The target is a bacterial tRNA (cytidine(34)-2'-O)-methyltransferase.

Target sequence: MFNIVLVEPEIPPNTGNVIRLAANTGCRLHLVEPLGFSMDDKHMRRAGLDYHEYAQVLRHANWQALLDSQQPQPGRLFAMTTQGTSSLYDMRFLPGDWLVFGSETKGLAPEVREFFPAIQRLKVPMRPDQRSLNLSNTVAVTVFEAWRQNGFAGATCLPNIE

Starting minibinder: SREAREAAERRRKYIELKGLMERLLARLRGYGGSQKLIRRVKWLQQMLQFMYDNKASVSEFDKLRKMYEKVKALVDEEERQ

The predicted pose of the binder on its target:
């Protein structure tokens, strides 16, 4: 499906929501340390996640450690940033693509932001002079657009009962 | 034309960086450098090709040059040890 990367996430409920989203969509979730919280934080556990969902989360000591271990293809990583030059909706996403998101308060660290060529720095369109979207909302919008482009492969047509 | 000048400058930066990265990789293999650094240089080579194939701006090649210099510094340090 896709790879979701949260770089230095700070707010437990946001990360908890993204863990659930990754499970719902079949995406792999990567966290790049430092985290602003403990993985045992009760606000993450309050989301009803089981240990299997937590155990599937991959953690990396820093950005370079993620690159060294995962070796993502250079043309298949995309950073979501408010300072992006292209709309998310103008990009063609493929299975296995890497979708990278910054921290809630600081966005992407400079070394991560500068890693991406301009064509791979994308934004979610918004009305002028608006606050940034919540991290988990930005992740959801991005993942579902990428999934829509790929025909919602693996999705069921039956409604979720939960 | 402006397009022709940009294409020529892009090609010059591509050729220069390609040579630098090939020599750095050869150097790593010559002294028995770590697989970690070998993988980083190979990654830079792939990014260079991607940027050239997609007509990246001249300034983006300059950013890639800075990434190359950082990796070269790590190779320099490793070889000294």
């Amino acid at each position: 499906m896709f790879n979701i990367v949260l770089v230095e996430p700070e707010i437990p409920p946001n990360t908890g929501n993204v863990i659930r989203l990754a499970a719902n969509t079949g995406c792999r979730l990567h966290l790049v340390e430092p985290l602003g919280f403990s993985m045992d934080d009760k606000h993450m556990r309050r989301a009803g996640l089981d240990y299997h969902e937590y155990a599937q989360v991959l953690r990396h000591a820093n950005w370079q450690a993620l690159l060294d271990s995962q070796q993502p293809q250079p043309g298949r990583l995309f950073a979501m940033t408010t300072q992006g030059t292209s709309s998310l909706y103008d990009m063609r996403f493929l299975p296995g693509d890497w979708l990278v998101f910054g921290s809630e308060t600081k966005g992407l660290a400079p070394e991560v932001r500068e890693f991406f060529p301009a064509i791979q720095r994308l934004k979610v369109p918004m009305r002028p002079d608006q606050r940034s979207l919540n991290l988990s909302n930005t992740v959801a919008v991005t993942v579902f657009e990428a999934w829509r482009q790929n025909g919602f492969a693996g999705a069921t047509c039956l409604p979720n009962i939960e | 034309s402006r397009e022709a000048r940009e294409a020529a400058e892009r090609r010059r930066k591509y050729i220069e960086l390609k040579g630098l990265m090939e020599r750095l990789l050869a150097r790593l293999r010559g002294y028995g450098g770590s697989q970690k650094l070998i993988r980083r240089v190979k990654w830079l080579q792939q990014m260079l090709q991607f940027m050239y194939d997609n007509k990246a701006s001249v300034s983006e090649f300059d950013k890639l040059r800075k990434m190359y210099e950082k990796v070269k510094a790590l190779v320099d340090e490793e070889e000294r040890q």

Nothing was measured at the bench; all structures and effects on binding are a model's predictions.

The first mutant, Lys63Asn in the binder's third helix, ranked better than the start and became the running best. The starting design could not be placed reliably on the target, so there were no old contacts to compare. Asn63 only grazed the target's Glu114, too little to explain the gain.

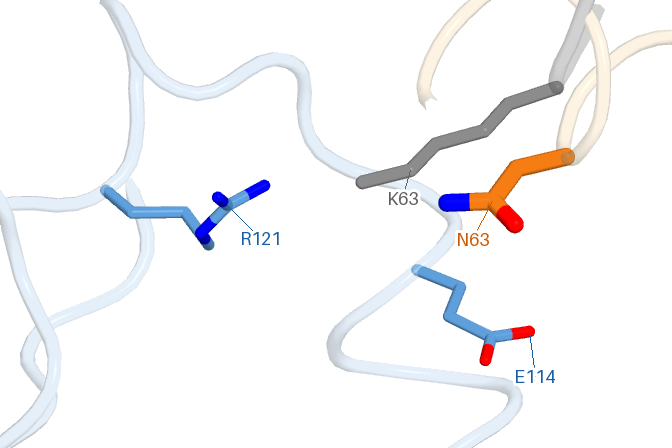
Lys63Asn near target Glu114 and Arg121, with the old side chain in gray, the new one in orange and target residues in blue. These views use one predicted model apiece and draw its polar contacts as dashes; the discussion ignores those that don't recur across predictions.

Lys66Ile, a turn further along that helix, ranked far worse and was dropped. Lys66 had made no lasting contact with the target, yet with isoleucine the binder's placement became uncertain. The contacts did not reveal why.

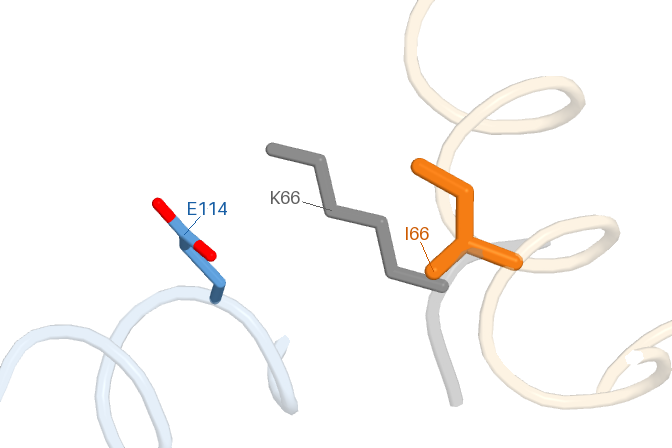
Lys66Ile, shown with the target's Glu114.

Glu60Trp, also in helix 3, was predicted to be about neutral and was not kept. Glu60 had rested on target Pro117 and Ala118, with a hydrogen bond to the Ala118 backbone and a salt bridge to Arg121. Tryptophan instead lay against target Glu114, Phe115 and Phe116 and hydrogen-bonded to the Glu114 backbone. The binder shifted, its Trp43 leaving target Pro74 and Phe115 for Gln71, so gains and losses may have cancelled.

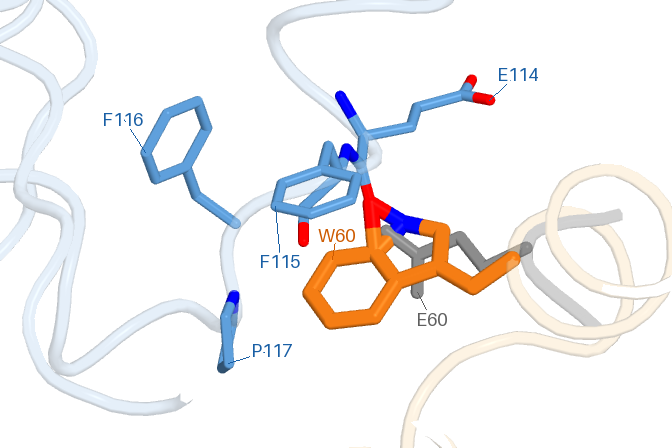
Glu60Trp with target Glu114, Phe115, Phe116 and Pro117, the old binder overlaid on the new pose.

For Phe50Thr, in helix 2, the predicted effect was strongly negative, and phenylalanine stayed. Its ring had covered the target's loop residues Gly75, Pro117, Ile119 and Gln120, whereas the mutant had no dependable binding position. A small, polar threonine probably could not span that patch.

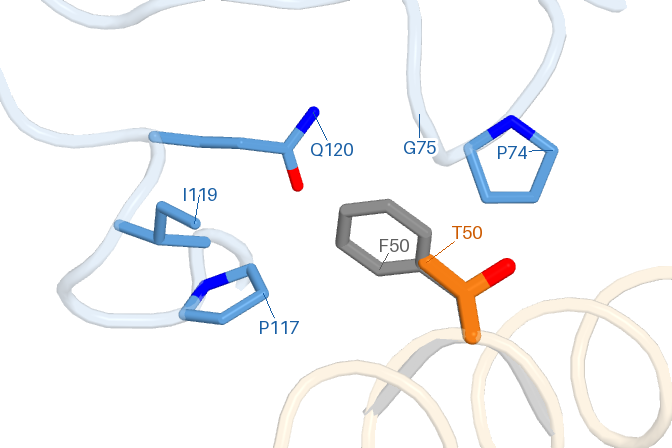
Phe50Thr overlaid on the earlier pose, with target Pro74, Gly75, Pro117, Ile119 and Gln120.

The helix 2 swap Arg39Asn was expected to help, and it joined Lys63Asn in the running best. Old and new side chains both leaned on the target's Gln71, so the contacts left the advantage of the shorter, uncharged residue unexplained.

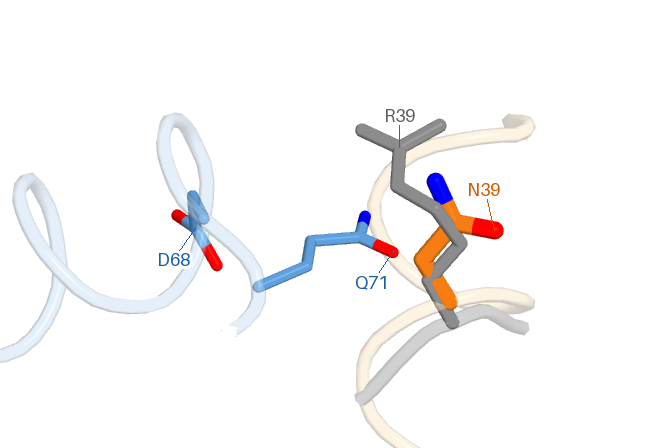
Arg39Asn beside target Asp68 and Gln71.

Lys36Ala, a turn earlier in helix 2, ranked worse and was set aside. Lys36 had formed a salt bridge with Asp68 on a target helix, while alanine kept no regular contact. Losing the charge pair apparently outweighed new packing of binder Met51 against target Pro117 and binder Glu60 against target Ala118.

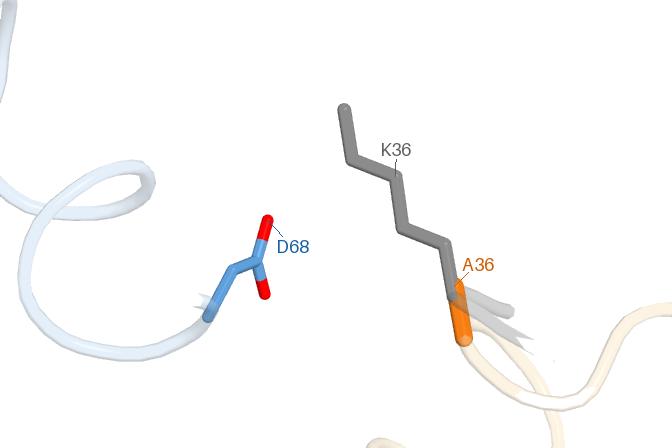
Lys36Ala and the target's Asp68.

Glu60Leu was predicted to be deleterious, leaving the running best unchanged. Glutamate had touched target Pro117 and hydrogen-bonded to the Ala118 backbone, which a leucine side chain cannot do. Leucine settled against target Glu114 and Phe115, and the binder shifted, again pulling its Trp43 off target Pro74 and Phe115. Unlike tryptophan at position 60, leucine offered no replacement hydrogen bond, which may be why it fared less well.

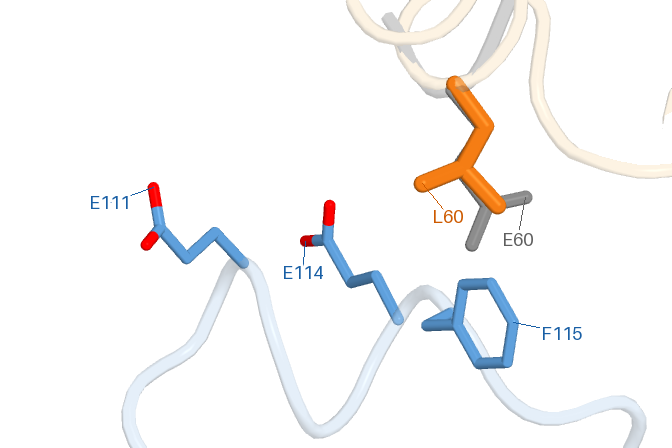
Glu60Leu with target Glu111, Glu114 and Phe115, the old binder overlaid on the new pose.

The Arg40Asn mutant was expected to be a much weaker binder and was discarded. From helix 2, Arg40 had lain against target Gln64 and formed a salt bridge with Asp68; without it, no convincing arrangement of the complex emerged. Asparagine likely lacked both the reach and the positive charge that this acidic site favored.

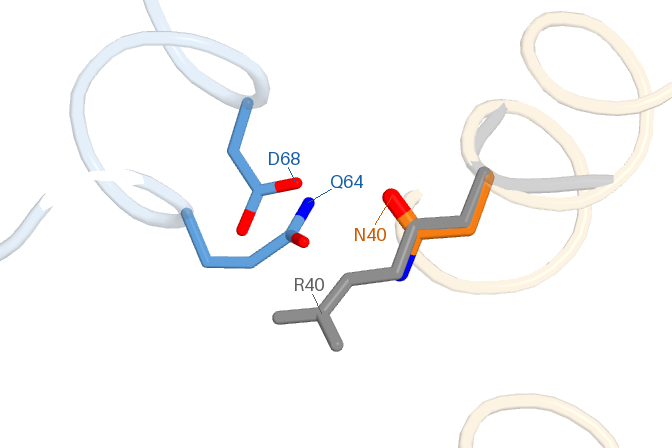
Arg40Asn overlaid on the earlier pose, with target Gln64 and Asp68.

Met47Lys, in helix 2, was predicted to be beneficial and was carried forward. Methionine had sat against target Pro74 and Pro117. Lysine kept Pro74, met Phe115 and hydrogen-bonded to the Phe115 backbone, while binder Trp43 picked up target Leu67. Lysine plausibly suited this spot because its hydrocarbon stem can pack much like methionine while its amine donates a bond to a backbone carbonyl.

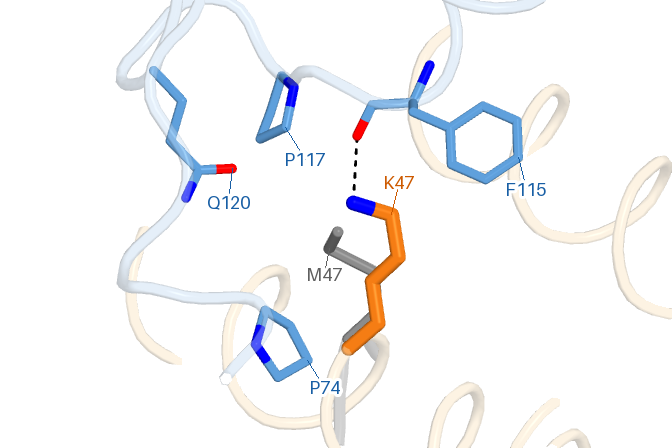
Met47Lys among target Pro74, Phe115, Pro117 and Gln120.

Phe50Gln ranked far worse than the new running best and was rejected. The ring had been lying across target Gly75, Ile119 and Gln120, and with glutamine the binder had no well-defined position. Since a longer polar residue also fared poorly, as threonine had, the patch seemed to need a broad nonpolar face.

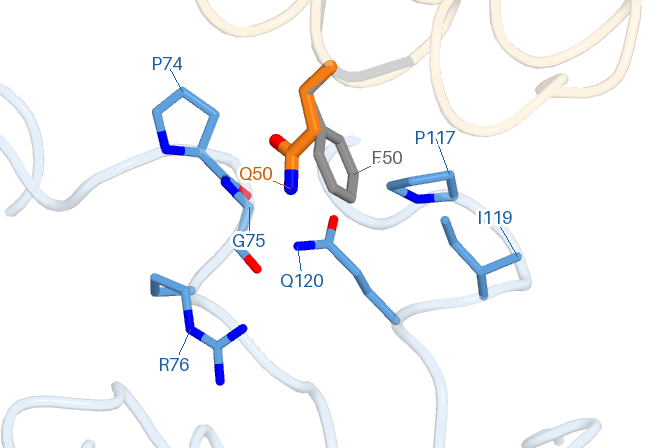
Phe50Gln overlaid on the earlier pose, with target residues including Gly75, Pro117, Ile119 and Gln120.

Gln46Ile, in helix 2, was expected to hurt badly, so glutamine remained. Gln46 had rested against target Pro74, and the mutant could not be positioned with any certainty. Isoleucine branches close to the backbone and may have fitted poorly where a flexible side chain had lain, even beside a nonpolar proline.

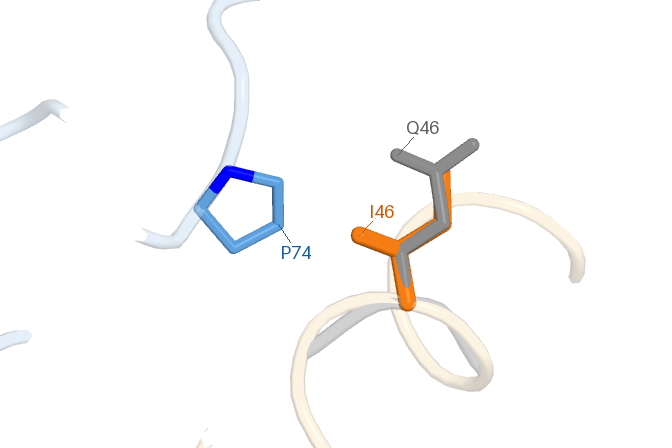
Gln46Ile overlaid on the earlier pose, next to target Pro74.

With Met67Tyr, in helix 3, the predicted effect was large and negative, and the swap was not adopted. Methionine had packed against target Phe115. Tyrosine kept that contact and added packing and a hydrogen bond with target Gln64, so the contacts alone did not account for the result. Perhaps the rigid ring fitted less comfortably than a pliable methionine.

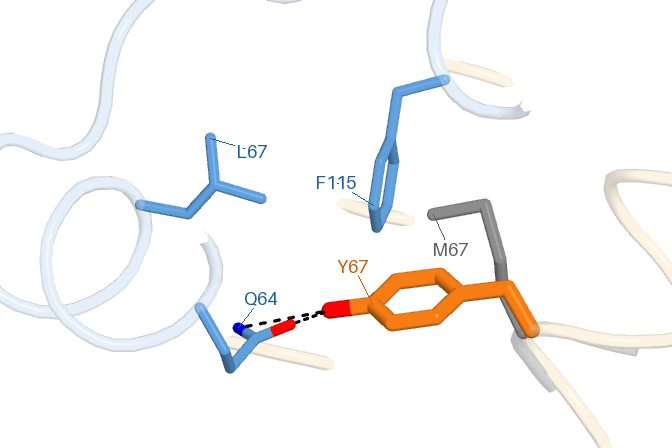
Met67Tyr with target Gln64, Leu67 and Phe115.

Met51Gln, in helix 2, ranked worse and was left behind. Both side chains merely brushed the target's Pro117, and no change in contacts explained the preference for the less polar methionine.

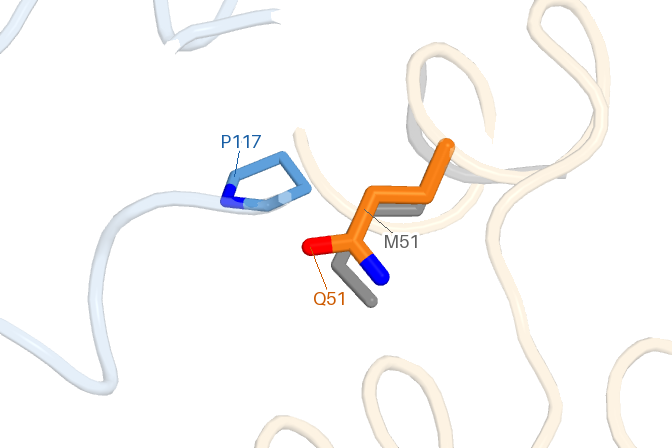
Met51Gln near the target's Pro117.

Asn39Tyr was predicted to be strongly deleterious, and asparagine was retained. Asn39 had been only lightly in touch with target Gln71, but tyrosine left the binding mode in doubt. Given that asparagine had also outranked arginine, this position may have favored a compact side chain.

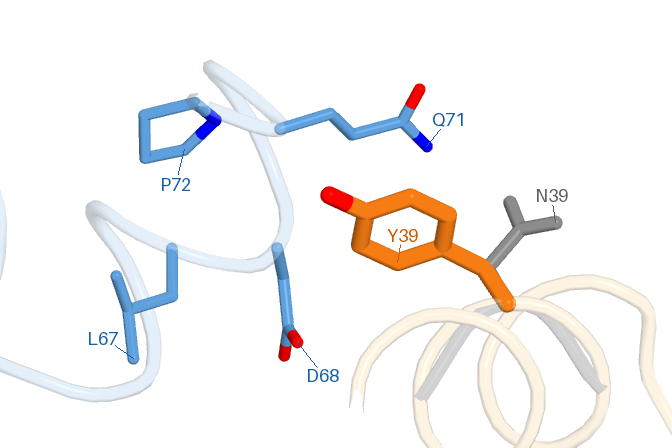
Asn39Tyr with target Leu67, Asp68, Gln71 and Pro72.

Glu60Asp ranked far better and entered the running best. Like glutamate, aspartate touched target Pro117 and hydrogen-bonded to the Ala118 backbone. Elsewhere, binder Trp43 gained target Leu77, and binder Lys47 lost its packing against target Phe115. These small changes did not readily explain so large a gain. One possibility is that the shorter side chain gave up less freedom in making the same bond.

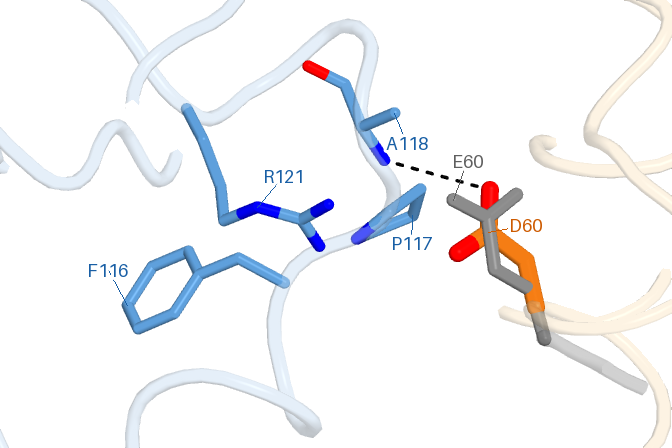
Glu60Asp beside target Phe116, Pro117, Ala118 and Arg121.

The Lys47Trp mutant was expected to be a far weaker binder, so lysine stayed. Lys47 had touched target Pro74 and hydrogen-bonded to the Phe115 backbone. Tryptophan spread over target Pro74, Leu77, Phe115 and Pro117 but lost that bond, and binder Trp43 lost its hold on Pro74 and Leu77. The two large rings, a helical turn apart, probably competed for the same surface.

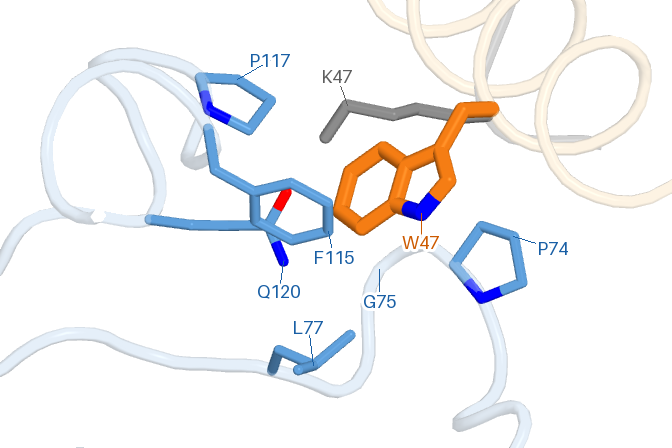
Lys47Trp among target residues including Pro74, Leu77, Phe115 and Pro117.

For Trp43Phe, in helix 2, the predicted effect was positive, and the swap was kept. Tryptophan had hydrogen-bonded to the target's Pro72 backbone and contacted Pro74, Leu77 and Phe115. Phenylalanine gave up the bond and nestled against target Leu67, Pro72, Pro74 and Phe115. Binder Lys47 regained its packing with Phe115, although binder Lys36 lost its salt bridge to target Asp68. The smaller ring may have fitted this nonpolar patch well enough to offset those losses.

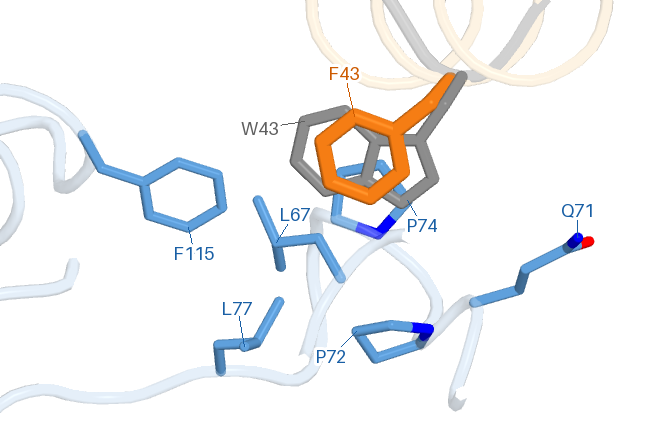
Trp43Phe with target Leu67, Gln71, Pro72, Pro74, Leu77 and Phe115.

The best design overall combined Arg39Asn, Trp43Phe, Met47Lys, Glu60Asp and Lys63Asn. It ranked far better than the start, and its interface was predicted with confidence.

Final sequence: SREAREAAERRRKYIELKGLMERLLARLRGYGGSQKLINRVKFLQQKLQFMYDNKASVSDFDNLRKMYEKVKALVDEEERQ

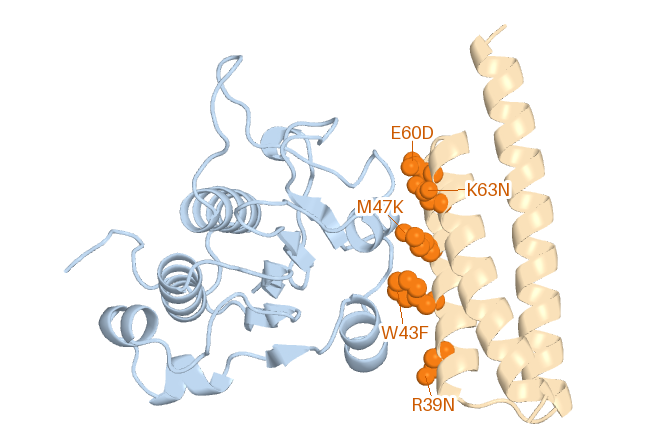
The whole final complex, with the target in pale blue, the binder in pale orange and the side chains that differ from the start as orange spheres.

Against this target, the predictions favored a binder whose second helix presented two phenylalanines: Phe43 on the target's Leu67, Pro72, Pro74 and Phe115, and Phe50 on its Gly75, Ile119 and Gln120. Between them, flexible side chains with polar tips did best, with Gln46 against target Pro74 and Lys47 bonded to the target's Phe115 backbone. Long, positive side chains were preferred near target Asp68, above all Arg40, and also Lys36 when it was tested. Binder Asn54 touched target Ile119 but was never varied.

On helix 3, the predictions favored a short acid at position 60 to bond with the target's Ala118 backbone, asparagine at 63 beside target Glu114, and methionine at 67 against target Phe115.

They disfavored polar replacements for binder Phe50 or Met51, isoleucine at 46 or 66, leucine at 60, and bulky aromatics at 39, 47 or 67. Larger side chains that touched more of the target could still rank far lower, so the predicted preference was for residues sized to their sites, with the backbone hydrogen bonds from positions 47 and 60 and the Arg40 salt bridge intact.